# Nanobody mutations against a DUF2187 domain-containing protein

The target is a DUF2187 domain-containing protein from Lactobacillaceae.

Target sequence: MEREFLTGTRIILRNGFKLTVRESTREIINQGLSSDRIIVTRPYLGKIQRINVEWNDMAKLVAIEENDIYQ

Starting nanobody, numbered sequentially along the chain: EVQLVESGGGLVQPGGSLRLSCAASDYVSRILITGWYRQAPGKGREFVAAIHRDGSTKYADSVKGRFTISRDNSKNTVYLQMNSLRAEDTAVYYCAAFRLRGDVDIYWGQGTQVTVSS

Predicted structure:
Amino acid sequence: MEREFLTGTRIILRNGFKLTVRESTREIINQGLSSDRIIVTRPYLGKIQRINVEWNDMAKLVAIEENDIYQ
Amino acid sequence: EVQLVESGGGLVQPGGSLRLSCAASDYVSRILITGWYRQAPGKGREFVAAIHRDGSTKYADSVKGRFTISRDNSKNTVYLQMNSLRAEDTAVYYCAAFRLRGDVDIYWGQGTQVTVSS
Repeated sequence: MEREFLTGTRIILRNGFKLTVRESTREIINQGLSSDRIIVTRPYLGKIQRINVEWNDMAKLVAIEENDIYQ
Repeated sequence: EVQLVESGGGLVQPGGSLRLSCAASDYVSRILITGWYRQAPGKGREFVAAIHRDGSTKYADSVKGRFTISRDNSKNTVYLQMNSLRAEDTAVYYCAAFRLRGDVDIYWGQGTQVTVSS
């Protein structure tokens, strides 16, 4: 499938929680270098949810495939 | 594993200068970006300055012209030279490193206090 590129991110927070988002690792890093806020999006209950994530809560960014974003 | 240790904070008068250091233990060639963030009481952590592996730099608008980030690769250390300090610069300053290893690992230091008294 041509849509199996690494396009999203699994954010691993310092408290151990994980958040799967549509933004790439590069996009998230770029936000942190130009903004005080990190805004990411995820599919949730048939809609796209916008989430503000605190930069200092992040421990790891793992690139993931499109299929993993949506299940 | 990268450990970051900040130093150089302290008490300074308005208009004064400080130089912060961020030393990395067991430095690795895959650190993509090293940066400085700060957090004032009751506020979120905000971006201050960053230096990319290729040497390019970025600054928050509030510190441009007053702060300079630099790196000494032989010492595995990144510096933040802070000039013309103001009361608004009072914060805990944190060093952060973004290491690329297929994934991006994010490391934070414990912070160093900068207090500008007036």

Every structure and binding outcome here comes from prediction, and none from measurement.

## Phe98 to Arg

The starting nanobody is the first reference. Its Phe98, in CDR3, rests against target Trp55. With Arg there, the candidate comes out behind in the prediction and has no reliable pose. A charged side chain is probably a poor substitute for a nonpolar ring beside the tryptophan.

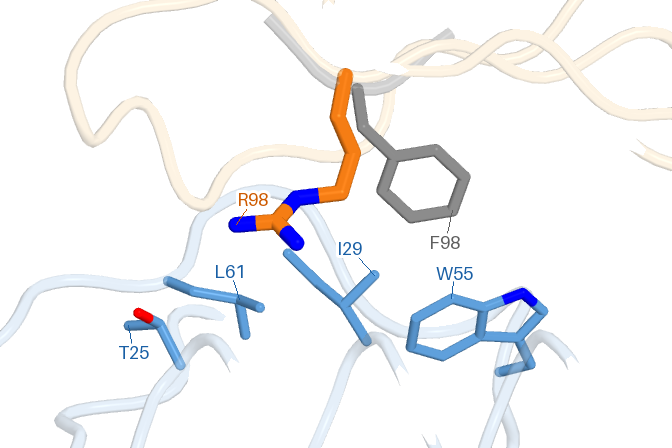
Phe98 to Arg, laid onto the reference pose, with the old side chain gray, the new one orange, and target Thr25, Ile29, Trp55 and Leu61 blue. Only one of the repeated predictions is pictured each time, with dashes for its possible hydrogen bonds; the text follows the consensus of the predictions, so the two can differ.

## Phe98 to Gly and Asp103 to Glu

Gly removes the ring beside target Trp55, while Glu lengthens CDR3 Asp103, which touches target Val62 and forms a salt bridge with Lys60. The pair comes out behind in the prediction, with its placement uncertain. Lost packing at 98 is plausible, but either mutation could be responsible.

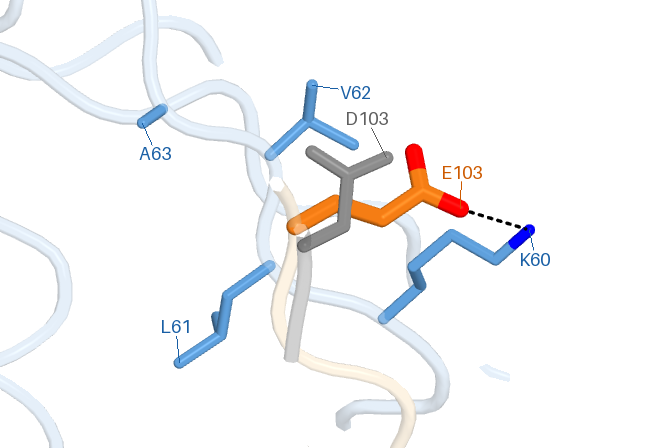
Asp103 to Glu, with target Lys60, Leu61, Val62 and Ala63.

## His52 to Phe and Val104 to Ile

His52, in CDR2, makes no lasting target contact. Val104, in CDR3, touches target Ile29 and Leu61 and shares a backbone hydrogen bond with the latter. This candidate comes out ahead in the prediction and becomes the reference.

Phe52 now meets target Leu33, while Ile104 keeps Ile29 and the hydrogen bond but no longer packs against Leu61. Covering a leucine with an aromatic ring may supply the gain, although the two mutations are not tested separately.

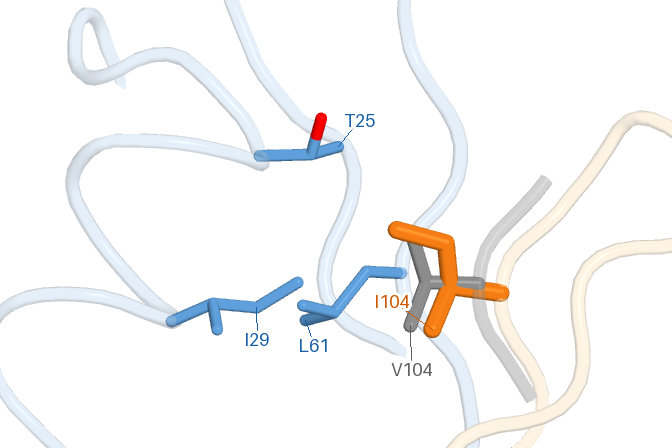
Val104 to Ile, with target Thr25, Ile29 and Leu61.

## Asp103 to Tyr

In the new reference, Asp103 lies against target Lys60 and Val62 without a salt bridge. Tyr comes out behind in the prediction, and no dependable pose emerges. The site may prefer a small acid near the lysine to a bulky neutral ring.

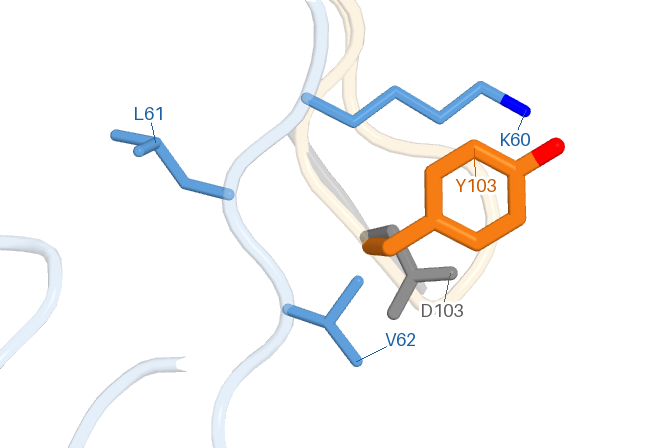
Asp103 to Tyr, with target Lys60, Leu61 and Val62.

## Asp103 to Glu and Asp105 to Gly

Both CDR3 aspartates meet target Lys60, Asp105 through a salt bridge, and Asp103 also touches Val62. In the prediction, the candidate comes out far behind and cannot be placed with confidence. Gly removes a charge and adds flexibility, either of which might unsettle the loop, and Glu103 may contribute.

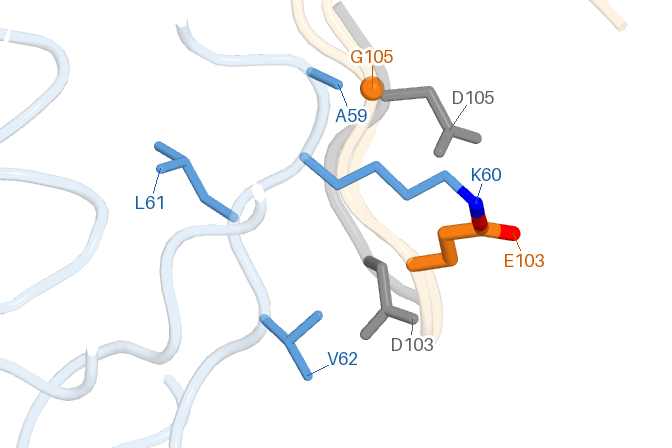
Asp103 to Glu and Asp105 to Gly, with target Ala59 through Val62.

## Arg53 to Lys

Arg53, in CDR2, has no persistent partner on the target. Lys comes out about level in the prediction and is not kept. It makes no lasting contact either, and it preserves the charge, which probably explains the indifference.

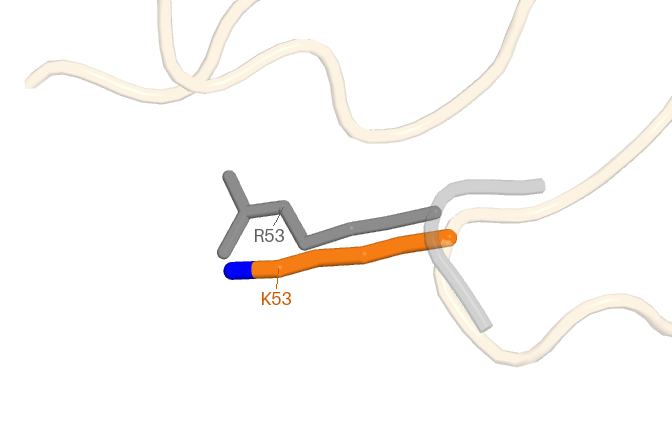
Arg53 to Lys, with no target residue close enough to draw.

## Phe98 to Tyr and Ile104 to Leu

Phe98 now touches target Ile29 and Trp55, while Ile104 touches Ile29 and bonds to the target backbone at Leu61. The two mutations come out far behind in the prediction, leaving the pose unresolved. An added hydroxyl or a shifted branch could disturb a close fit around target Ile29.

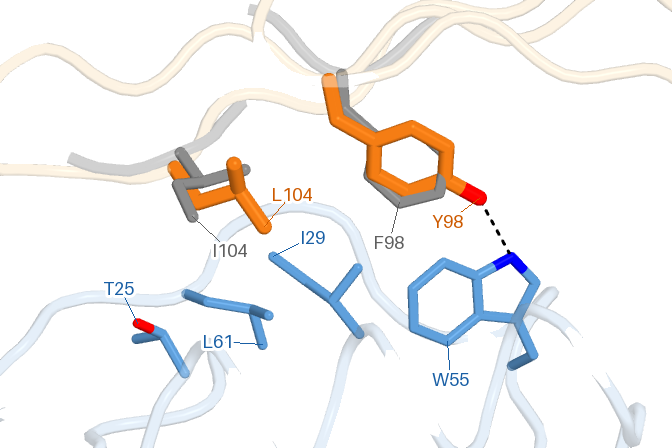
Phe98 to Tyr and Ile104 to Leu, with target Thr25, Ile29, Trp55 and Leu61.

## Leu32 to Ile

Leu32, in CDR1, does not consistently touch the target. The Ile candidate comes out ahead in the prediction and takes over as the reference. Ile32 has no regular target partner either, so the contacts do not explain the gain.

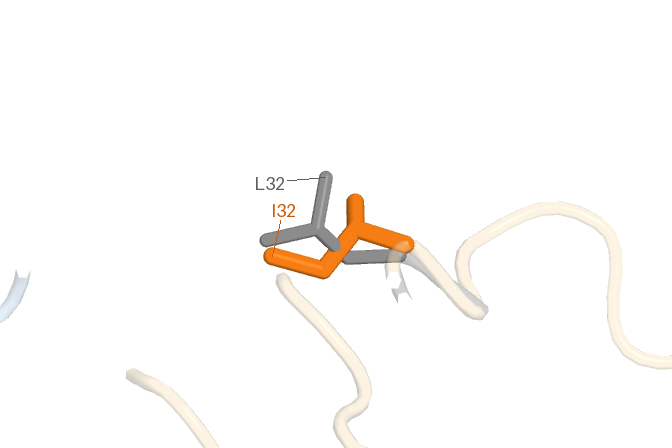
Leu32 to Ile, with no target residue within drawing range.

## Ala50 to Pro and Phe98 to Gln

Ala50, in CDR2, only grazes target Leu33, whereas Phe98 sits against target Ile29 and Trp55. Here the candidate comes out far behind in the prediction, without a trustworthy pose. Gln puts a polar amide at a hydrophobic contact and Pro may distort the backbone, so both are suspects.

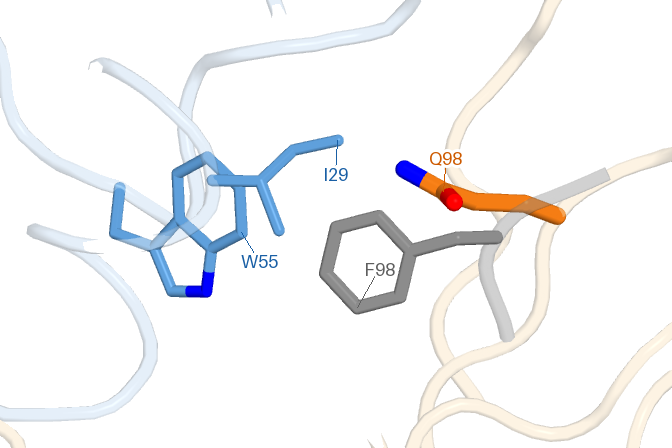
Phe98 to Gln, laid onto the reference pose, with target Ile29 and Trp55.

## Asp103 to Glu and Ile104 to Val

Asp103 contacts target Lys60 and Val62. Ile104, which here reverts to its starting identity, contacts target Ile29 and the Leu61 backbone. Together the mutations come out behind in the prediction.

All these contacts persist, and Glu103 adds a salt bridge with target Lys60, so the contacts do not account for the loss. A salt bridge need not pay for the water it displaces, and Val may fill the space less well than Ile.

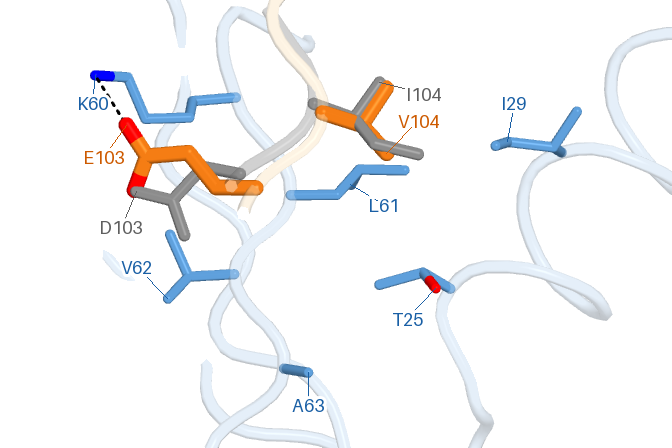
Asp103 to Glu and Ile104 to Val, with target residues including Ile29, Lys60, Leu61 and Val62.

## Asp103 to Ser and Ile104 to Pro

The same two residues change, one beside target Lys60 and Val62, the other beside Ile29 and bonded to Leu61. This pairing comes out far behind in the prediction and finds no convincing pose. Pro lacks an amide hydrogen and could disrupt the backbone pairing, while Ser gives up the charge near the lysine.

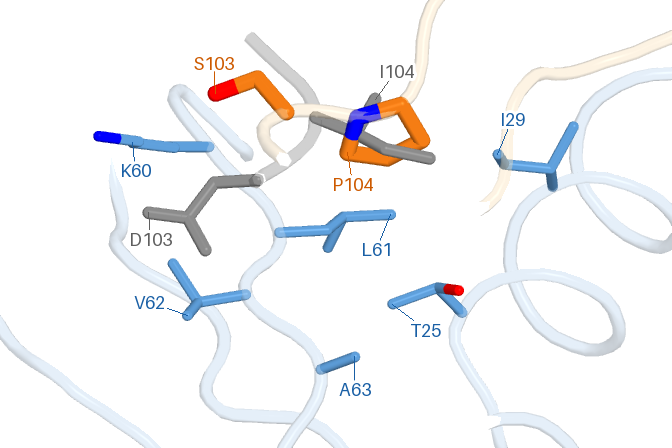
Asp103 to Ser and Ile104 to Pro, with target residues including Ile29, Lys60, Leu61 and Val62.

## Phe98 to Leu and Arg99 to Glu

Phe98 leans on target Ile29 and Trp55, and its CDR3 neighbor Arg99 has no stable target contact. The candidate comes out far ahead in the prediction, and both mutations enter the reference.

Leu98 keeps both partners, while Glu99 gains none. Elsewhere, framework Phe47 reaches target Ser34 and binder Ile104 packs against target Leu61, although framework Tyr37 loses its packing against target Gly32. A smaller hydrophobe may let the surfaces settle together, but the charge reversal at 99 could also matter.

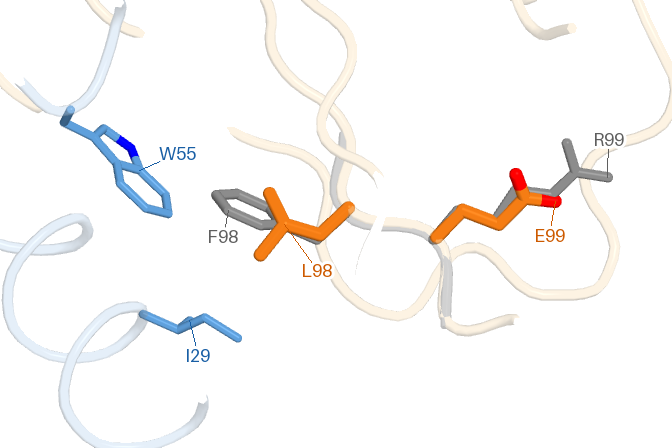
Phe98 to Leu and Arg99 to Glu, with target Ile29 and Trp55.

## Val28 to Thr and Thr57 to Ile

Neither Val28 in CDR1 nor Thr57 in CDR2 steadily engages the target. The result is roughly a tie in the prediction, and the reference stands. The new residues also lack lasting contacts, suggesting that these positions contribute little to recognition.

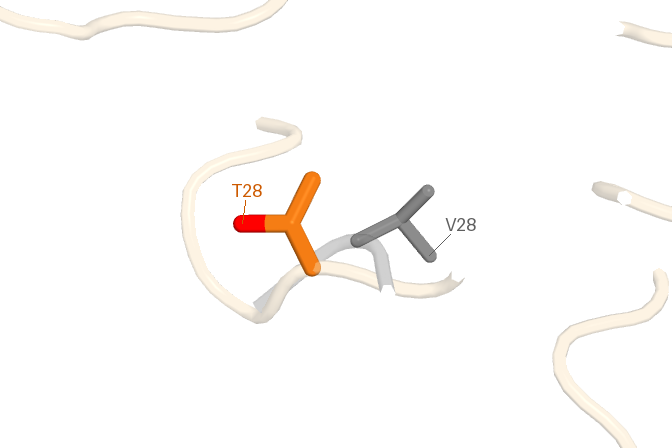
Val28 to Thr, with no target residue near enough to show.

## Ile104 to Val and Ile106 to Trp

Ile104 touches target Ile29 and Leu61, and Ile106, also in CDR3, nestles among target Trp55, Met58, Ala59 and Leu61. Their backbones bond to Leu61 and Ala59, respectively. In the prediction, this pair comes out far behind, with no secure placement. Trp is probably too large for the space at 106, though Val104 may share the cost.

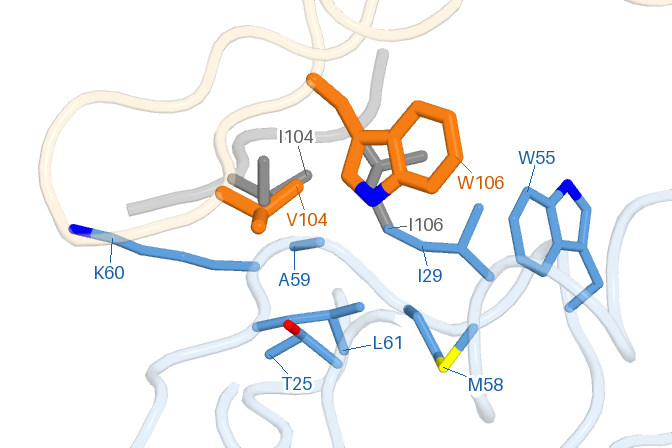
Ile104 to Val and Ile106 to Trp, with target residues including Ile29, Trp55, Met58, Ala59 and Leu61.

## Asp103 to Val and Ile104 to Phe

Asp103 lies along target Lys60 and Val62, and Ile104 against target Ile29 and Leu61. The candidate comes out far behind in the prediction.

Both positions retain their partners, the backbone bond survives, and Phe104 also reaches target Thr25. However, binder Leu98 loses target Trp55. The larger ring may wedge the surfaces apart, and removing the acid near Lys60 may add a penalty.

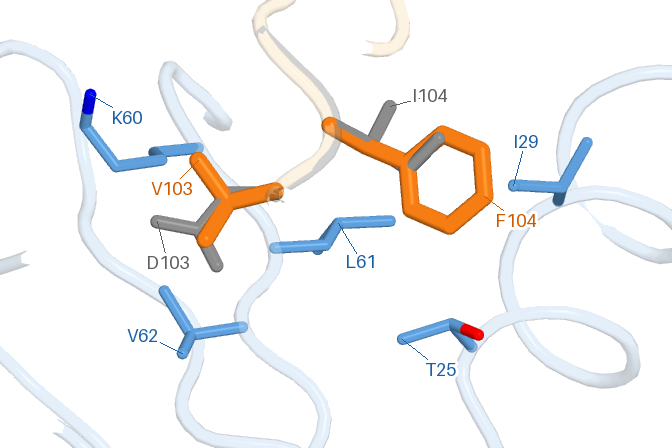
Asp103 to Val and Ile104 to Phe, with target Thr25, Ile29, Lys60, Leu61 and Val62.

## Ile106 to Thr

Ile106 contacts target Trp55, Met58, Ala59 and Leu61 and pairs with the Ala59 backbone. Thr comes out far behind in the prediction, and its pose is uncertain. It keeps the branching but is smaller and polar, which suggests that this site depends on nonpolar bulk.

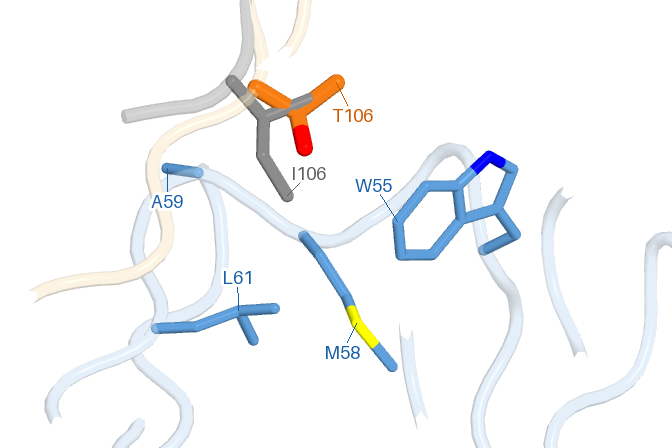
Ile106 to Thr, laid onto the reference pose, with target Trp55, Met58, Ala59 and Leu61.

## Arg30 to Ser and Thr57 to Ile

Arg30 in CDR1 and Thr57 in CDR2 have no sustained target contacts. The candidate comes out about even in the prediction and is not carried forward. Neither replacement gains a partner, the likely reason that little changes.

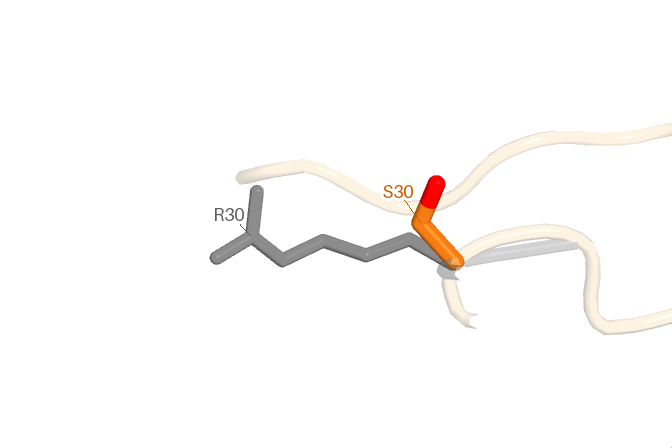
Arg30 to Ser, with no target residue close enough to appear.

## The resulting nanobody

The best design carries Leu32 to Ile, His52 to Phe, Phe98 to Leu, Arg99 to Glu and Val104 to Ile. It comes out far ahead of the start in the prediction, with a confidently modelled interface.

Final sequence: EVQLVESGGGLVQPGGSLRLSCAASDYVSRIIITGWYRQAPGKGREFVAAIFRDGSTKYADSVKGRFTISRDNSKNTVYLQMNSLRAEDTAVYYCAALELRGDIDIYWGQGTQVTVSS

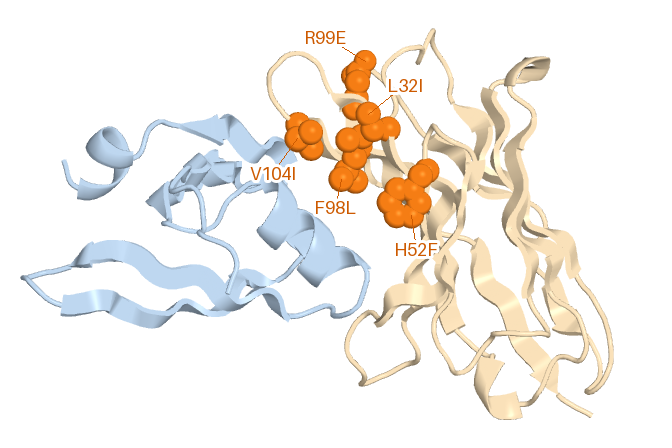
The final complex, with the target pale blue, the binder pale orange and the side chains that differ from the start as orange spheres.

## What this target wants from a binder

The predictions favor a CDR3 that runs along the target strand from Ala59 to Val62, held by backbone hydrogen bonds from binder positions 104 and 106. Its side chains alternate in character: Asp103 and Asp105 lie by target Lys60, the latter in a salt bridge, while Ile104 and Ile106 join Leu98 in covering target Ile29, Trp55 and Leu61. Medium-sized aliphatic residues fare best at these three hydrophobic positions, although Leu98 and Ile104 each arrive with a second mutation.

The favored design also surrounds target Leu33 with binder Ile33, Phe47, Phe52 and Lys58. In the framework, Tyr37 hydrogen bonds to target Gly32 and Trp55, Arg45 meets target Asn56, and Trp108 covers target Arg14, Trp55 and Asn56. Of these binder positions, only 52 is varied.

The predictions disfavor Arg at 98, Tyr at 103 and Thr at 106. Paired mutations also caution against other polar residues or Gly at 98, Pro at 104, large rings at 104 or 106, and loss of the acid at 105. The changes tried at binder positions 28, 30, 53 and 57 make little predicted difference.